The target was the outer-membrane lipoprotein carrier protein of Shewanella pealeana.

Target sequence: GGQDDLKVKLMEINTLKANFNQTVTDINQKVIQTGEGVFALSHPNQFYWHLTAPDESLIVADGTDVWIYNPFAEEVSVMDINQAINASPIALLVHSDDATWSQYDVVNNGDCFDISPRDKDSGVSEVEVCFNQQQLTKMVLKDQQGNTSDFTLTNQTPIAENDKDLFKFIVPDDVDIDDQRLKSQN

Starting minibinder: DDDDEADRGLSFLFFILFLIVLQELMQRMRRADDDDEDDAEEELEEEFEPFAPFFIPESARDFFLRLFRHIMRQVKRARRRRRRRRRRR

The two are predicted to dock like this:
């Protein structure tokens, strides 16, 4: 069925880099938020999320630590990935096992899949995921308030050798560091 | 083996959905009224928590709540710095 077809498409993705454009509309179809940037992931525990407009924000998981940088804050925060889950990779926080998939109804809709959570108390009422052949091109999320978040991907590629530096965070000059890895007493 | 467990341990879709929600809530916090800052942070946390049972295993939920809170705190500090700069003018 739809769930099995979607699983097959998603299992082929171990790395991905893409540009994204986000548009959020309310129930009256008024645009209330926009965003654009670049994201990348490399299984199992590396990711890069760089919102470049309207306000810059950067989150990088380098495989050991998660770095959070908002340039306007002049501050970098860092957390140890393994701190909360006792050496488990961050990749275990997002998974596709049968127990997780059983929480959703998945229906084929042309080049897209419509995903609805079975629990109506979820913050998400519906997700649509669209492909061009094997390539993810769009995700649409509807929340329970009627807002629709459209995430359109372009320039999708696997992670090439020259992309590996995306997952290496370099602390900028003149920032304060909030190092949560050093808090062993709390 | 390790490859099979890693493939099951990562759901590309749920990870992107988590980042989408996180980004939306972060931007809402950046735009909150100065007088409502603490109430906005609490409201956004209450909106974030319903996603955890469906995207995040129980063992990782506390980590993602801490990640969310650190991001909100960083945004809140940035807002306070901007208010101080405006008042100096």
């Amino acid at each position: 069925g739809g769930q099995d077809d979607l699983k097959v498409k998603l299992m082929e993705i171990n790395t991905l880099k893409a540009n994204f454009n986000q548009t959020v509309t309310d129930i009256n179809q008024k645009v209330i938020q926009t965003g654009e940037g670049v994201f990348a992931l490399s299984h199992p525990n590396q990711f890069y999320w760089h919102l470049t407009a309207p306000d810059e924000s950067l989150i990088v998981a380098d495989g050991t630590d998660v770095w959070i940088y908002n340039p306007f804050a002049e501050e970098v925060s860092v957390m140890d990935i393994n701190q909360a889950i006792n050496a488990s990779p961050i990749a275990l926080l997002v998974h596709s096992d049968d127990a997780t998939w059983s929480q959703y109804d998945v229906v084929n809709n042309g080049d897209c899949f419509d995903i609805s959570p079975r629990d109506k108390d979820s913050g998400v009422s519906e997700v649509e995921v669209c492909f061009n052949q094997q390539q993810l091109t769009k995700m649409v999320l509807k929340d329970q308030q009627g807002n629709t978040s459209d995430f359109t991907l372009t320039n999708q590629t696997p992670i090439a050798e020259n992309d590996k530096d995306l997952f290496k965070f370099i602390v900028p000059d003149d920032v304060d560091i909030d190092d949560q890895r050093l808090k062993s007493q709390n | 083996d390790d490859d099979d467990e890693a493939d099951r341990g990562l759901s590309f879709l749920f990870f992107i959905l988590f980042l989408i929600v996180l980004q939306e809530l972060m931007q809402r916090m950046r735009r909150a009224d100065d007088d409502d800052e603490d109430d906005a942070e609490e409201e956004l946390e209450e909106e974030f928590e319903p996603f955890a049972p469906f995207f995040i295993p129980e063992s990782a939920r506390d980590f993602f709540l801490r990640l969310f809170r650190h991001i909100m705190r960083q945004v809140k500090r940035a807002r306070r710095r901007r208010r101080r700069r405006r008042r100096r003018r």

All structures and outcomes described here were computed, and none was tested experimentally.

The first variant combined Ile20Met, Arg66Met and Ala78Val, and was predicted to bind worse than the starting design. In the binder's first helix, Ile20 had touched target Phe151, and the longer methionine also reached Met139 and Leu141. In the third helix, Met66 lay against target Met79 and Val78 added target Asn70. However, binder Leu13 lost target Val129 and Met139, so the new packing may have displaced existing contacts.

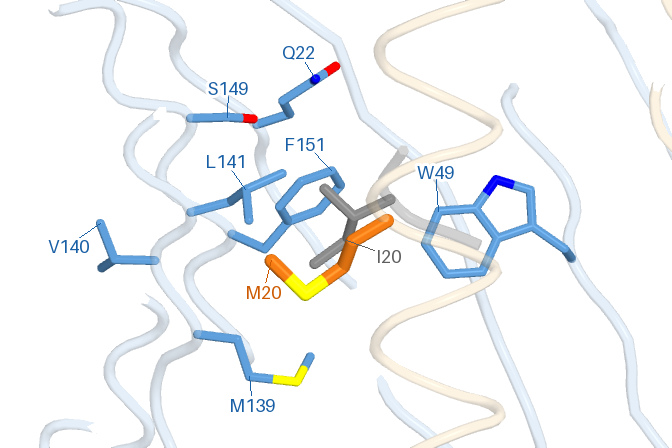
Ile20Met near target Met139, Leu141 and Phe151, with the old side chain gray, the new one orange and target residues blue. Dashes in these pictures mark polar contacts in a single prediction; only those that persist from model to model count as bonds in the text.

Phe51Asn, in the second helix, was expected to reduce affinity sharply. The phenylalanine had rested on target Gly123 and Val124, and without it no reliable binding arrangement emerged. A small polar amide probably could not cover this nonpolar patch.

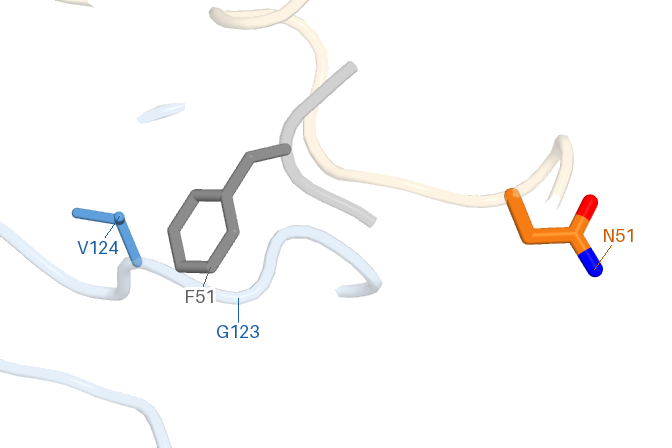
Phe51Asn, laid onto the earlier pose, beside target Gly123 and Val124.

Ala78Gln was predicted to be advantageous and became the running best. Like alanine, glutamine touched target Phe72 and Ala73, so local contacts did not explain the gain. The benefit may have been indirect: binder Arg73 acquired a salt bridge to target Glu75 and a hydrogen bond to Ser77, while binder Asp7 bonded to target Trp101.

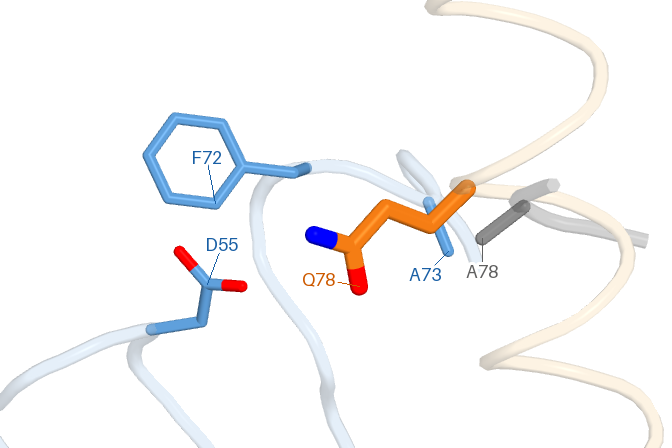
Ala78Gln beside target Phe72 and Ala73.

Together, Ser11Asp, Leu19Ile and Arg28Glu were expected to reduce affinity relative to that design. Asp11 added hydrogen bonds to target Val94 and Ser96, Ile19 stayed on target Trp49, and Glu28 gave up a faint contact with target Gln33. Binder Phe15 also lost target Leu41. New hydrogen bonds need not repay the cost of partly burying a charge, which was one possible explanation.

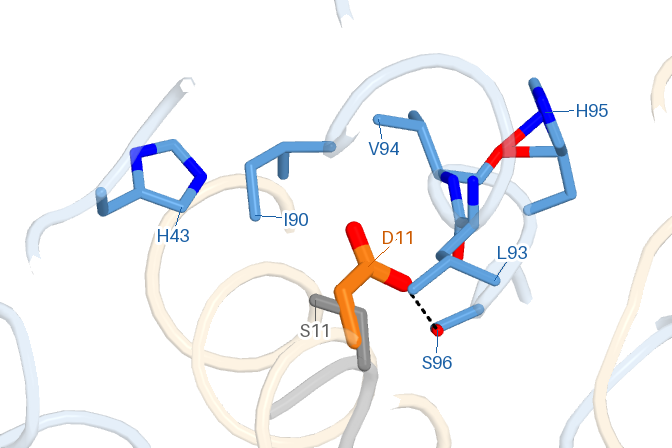
Ser11Asp near target Leu93, Val94 and Ser96.

The variant carrying Glu5Leu, Ala6Leu and Gly9Val was predicted to bind worse. Leu6 and Val9 both met target Met11, but position 5 largely withdrew from it, and binder Asp7 lost its hydrogen bond to target Trp101. The extra bulk may have unsettled the start of the first helix.

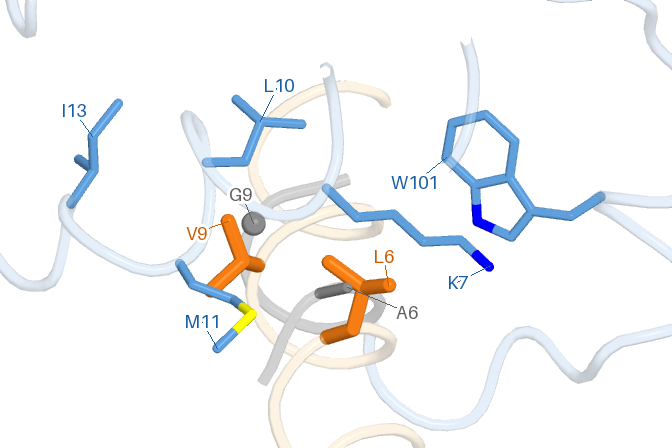
Ala6Leu and Gly9Val near target Lys7, Leu10 and Met11.

Met26Arg, Ser59Arg and Arg81Lys were jointly expected to enhance affinity, and all were carried forward. Lys81 preserved the salt bridge to target Glu74. Arg26 traded packing on target Ser57 for a loose approach to a region including Asp55 and Glu56, whose negative charge may have suited it. Arg59 grazed target Ile85 and Leu92, and binder Glu24 regained a hydrogen bond to target Gln22. No single replacement could be credited.

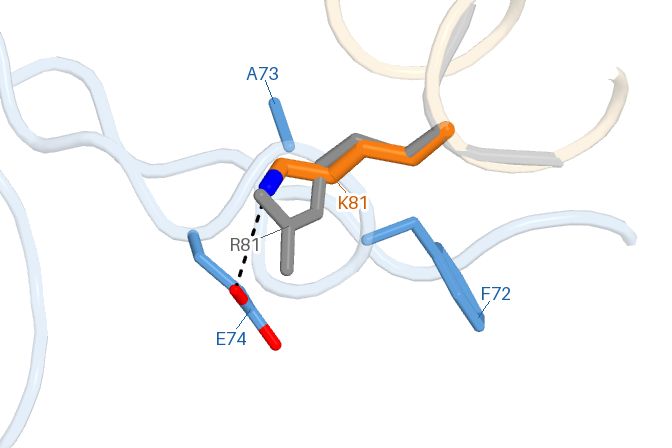
Arg81Lys beside target Ala73 and Glu74.

His70Ile was predicted to be tolerated, but brought no gain and was not kept. Both side chains sat against target Ile68, Met79 and Gln180, suggesting that filling this space mattered more than histidine's polar ring.

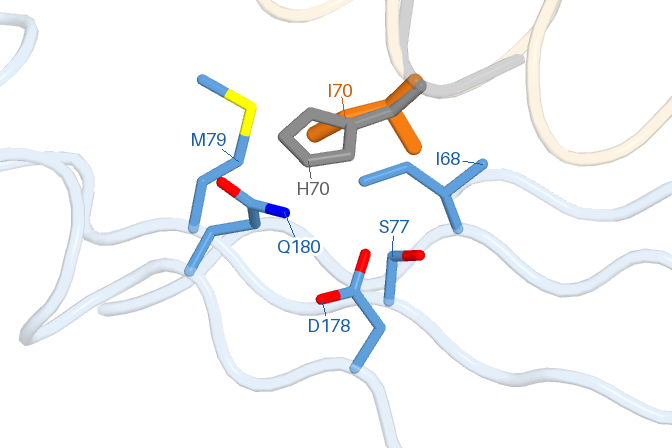
His70Ile among target Ile68, Met79 and Gln180.

Combining Phe15Leu, Leu22Tyr and Arg26Thr left predicted affinity about the same, so the running best stood. Leu15 retained target Leu41, Phe47 and Ile90 but lost Leu93. Tyr22 reached target Trp49 and Ile59 and hydrogen-bonded to Ser57, whereas Thr26 made no lasting contact. Gains and losses may have cancelled.

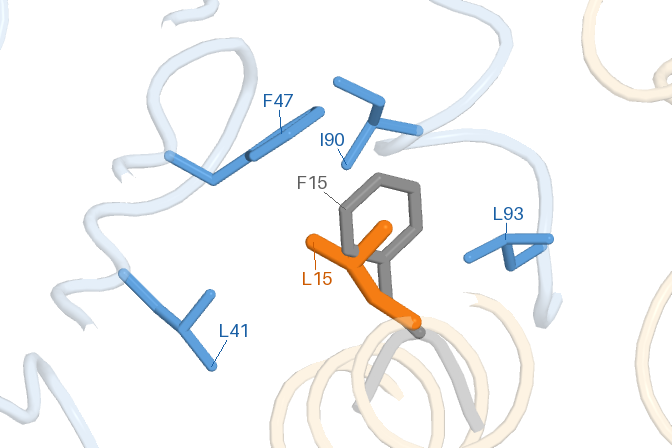
Phe15Leu among target Leu41, Phe47, Ile90 and Leu93.

Phe48Gln was predicted to be severely damaging. This second-helix phenylalanine had no persistent contact with the target, yet the variant could not be placed with confidence. Interface contacts offered no explanation, though the ring may have supported the binder's own fold.

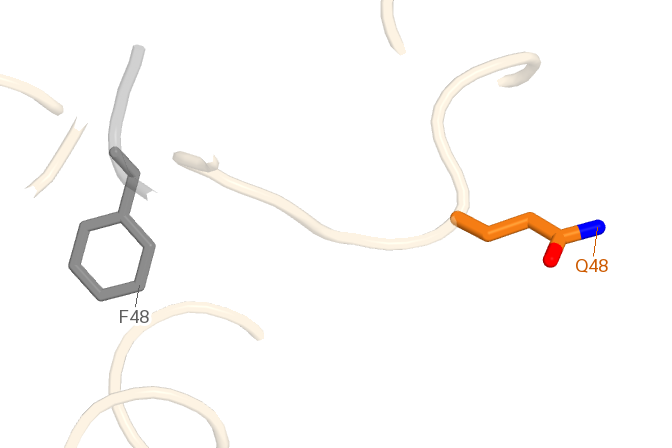
Phe48Gln, laid onto the earlier pose, with no target residue close enough to draw.

With Phe15Glu, Leu22Glu and Lys81Arg, the design was predicted to bind far worse, and no dependable complex emerged. Phe15 had occupied a hydrophobic patch around target Leu41 and Phe47, and Leu22 had lain near target Ile59. Carboxylates are costly to strip of water, making the glutamates likelier culprits than Arg81, which earlier designs had accommodated.

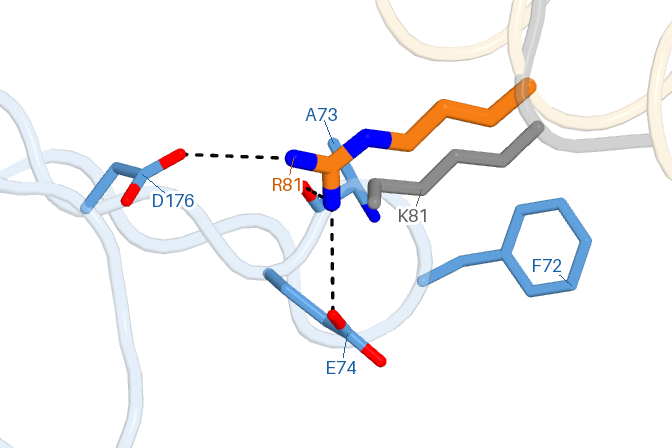
Lys81Arg near target Ala73, Glu74 and Asp176.

Gly9Thr, Pro53Ser and Phe63Ile were together expected to reduce affinity greatly. Thr9 gained hydrogen bonds to target Leu10 and His43, and Ser53 only brushed the target. Phe63 had nestled among target Val66, Met79, Ile81 and Pro89, whereas isoleucine held none of them, and the binder shifted. Losing this aromatic anchor was a plausible cause.

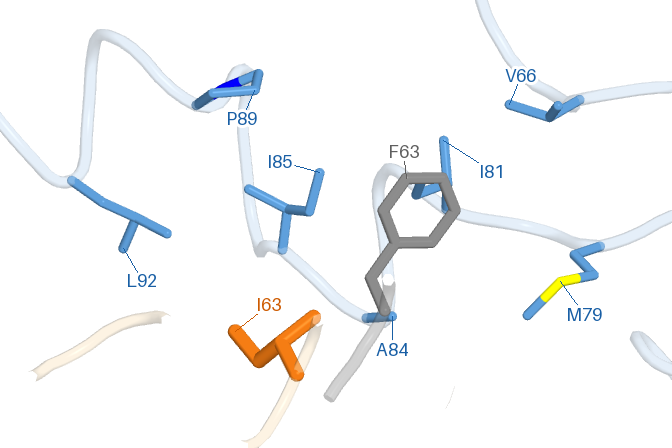
Phe63Ile near target Val66, Met79, Ile81 and Pro89.

The combination of Asp7Glu, Arg28Tyr and Arg31Tyr was predicted to be highly damaging, leaving the binder's position uncertain. Asp7 had hydrogen-bonded to target Trp101 and Arg31 to target Gln33, which Arg28 also skimmed. A longer acid or the bulky rings may have fitted poorly, but their effects could not be separated.

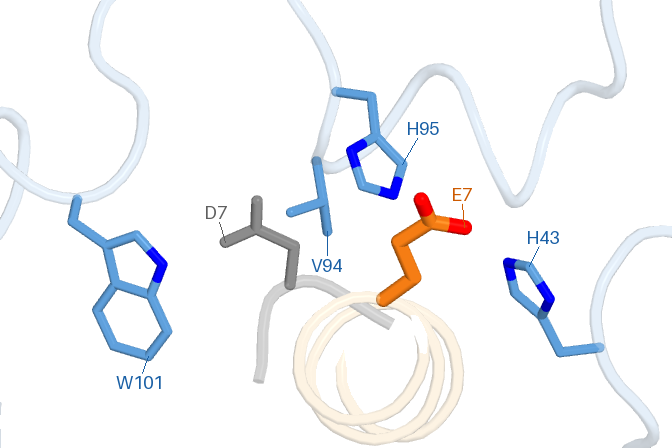
Asp7Glu, laid onto the earlier pose, near target His95 and Trp101.

A variant with Leu19Met, Arg31Gln and Phe55Tyr was predicted to bind better and became the running best. Met19 stayed on target Trp49, while Gln31 relinquished the bond to target Gln33. In the binder's loop, position 55 moved from target Val124 and Leu141 to Gln103, a polar neighbour that may have suited tyrosine. Binder Arg8, Ile16 and Phe18 gained packing against target Asn14, Trp49 and Leu93, respectively, suggesting that the replacements collectively seated the first helix better.

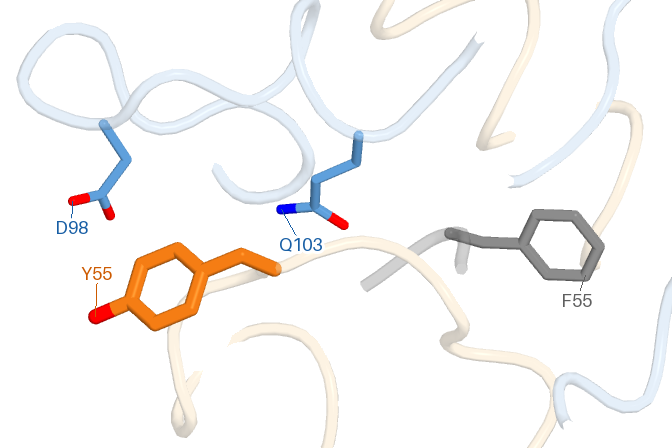
Phe55Tyr near target Asp98 and Gln103, with the old binder laid onto the new pose.

Glu24Pro, Arg30Leu and Pro53Met were predicted to be tolerated without benefit, and were not retained. Pro24 lost side-chain hydrogen bonds to target Gln22 and Ser149 but still touched Gln22 and Val24. Leu30 stayed against target Asp55 without the former salt bridge, and Met53 found no stable partner. These polar links appeared dispensable, or were offset by gains such as binder Phe15 reaching target Trp49.

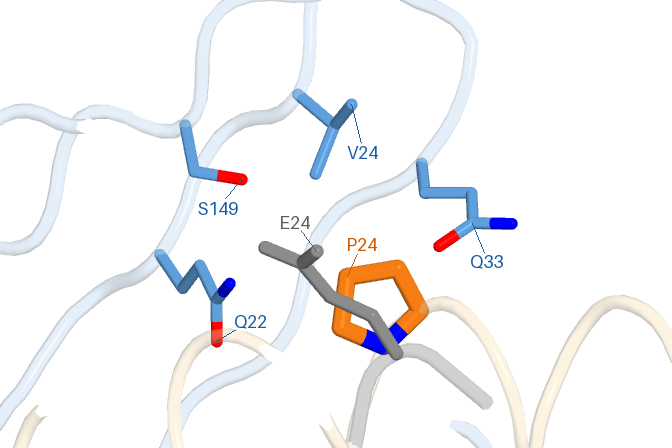
Glu24Pro near target Gln22, Val24, Gln33 and Ser149.

Gln74Lys was expected to reduce affinity drastically. From the third helix, glutamine had hydrogen-bonded to target Ser77 and the backbone of Ile68, Asn70 and Glu75. Lysine exchanged this network for salt bridges to target Glu75 and Asp178. An amide both donates and accepts hydrogen bonds, whereas lysine only donates, and charge attraction apparently could not compensate.

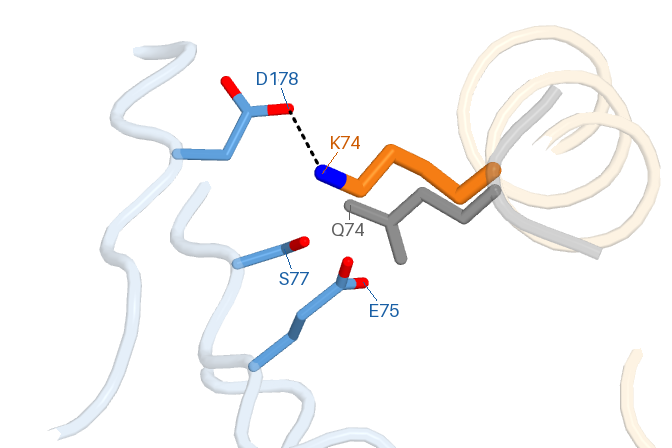
Gln74Lys near target Glu75, Ser77 and Asp178, with the old binder laid onto the new pose.

Introducing Asp7Ser, Phe51Ala and Ile56Val was predicted to be very damaging, and gave no trustworthy bound structure. Each shortened a side chain that had engaged the target: Asp7 at Trp101, Phe51 at Val124 and Ile56 at Leu93. The result echoed Phe51Asn, although the other replacements may have contributed.

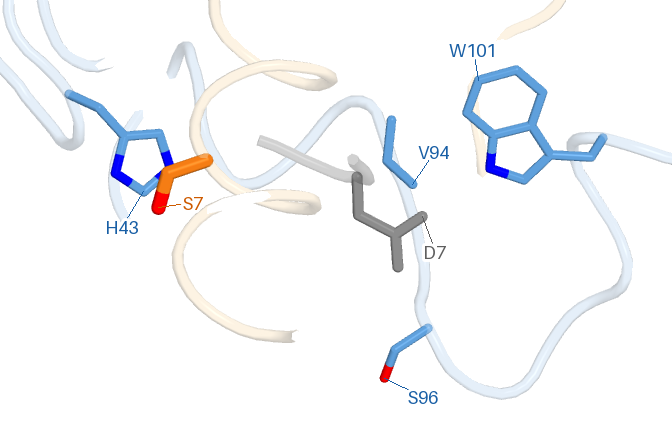
Asp7Ser, laid onto the earlier pose, near target Val94 and Trp101.

Ser11Tyr, Gln74Asn and Gln78Trp gave a variant predicted to bind much worse. Tyr11 broadened its packing but lost serine's hydrogen bond to the backbone of target Ile90. Asn74 merely touched target Ile68, probably being too short for glutamine's network. Trp78 kept target Ala73 but lost Phe72 and a hydrogen bond to Asn70.

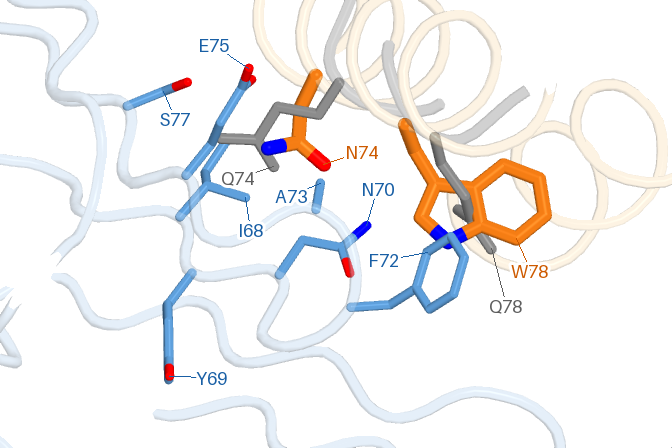
Gln74Asn and Gln78Trp near target Ile68, Asn70, Phe72 and Ala73.

The overall best design carried Leu19Met, Met26Arg, Arg31Gln, Phe55Tyr, Ser59Arg, Ala78Gln and Arg81Lys. It was predicted to bind far better than the start, with a confidently modelled interface.

Its sequence: DDDDEADRGLSFLFFILFMIVLQELRQRMRQADDDDEDDAEEELEEEFEPFAPFYIPERARDFFLRLFRHIMRQVKRQRRKRRRRRRRR

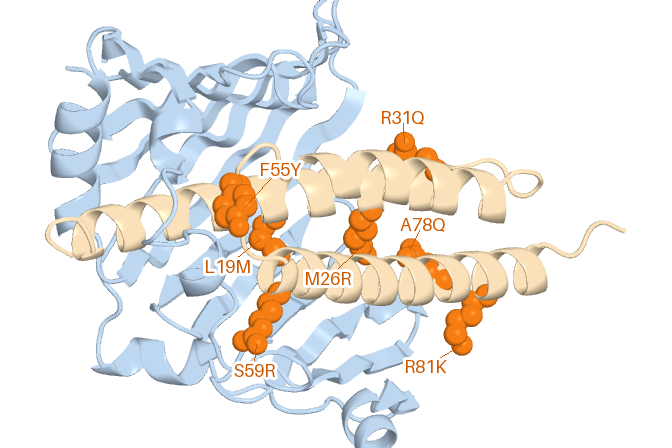
The whole final complex, with the target pale blue, the binder pale orange and changed side chains as orange spheres.

For this target, the predictions favored a hydrophobic binder face edged by well-fitted polar groups. Binder Phe12, Leu13, Phe15, Ile16 and Met19 covered the surface around target Leu41, Phe47, Trp49 and Met139, while binder Phe51 and Phe63 supplied aromatic packing at target Val124 and Met79, respectively. Among polar binder residues, the predictions favored glutamine at 74 and 78, and the best design kept Asp7 beside target Trp101 and positive charges at 73, 77 and 81 facing the target's acidic residues. Binder positions 24, 30 and 70 were more permissive. The predictions argued against removing Phe48 or Phe51 or disturbing Gln74 and, less directly, against shrinking Phe63, placing acids on the hydrophobic face or crowding the start of the first helix.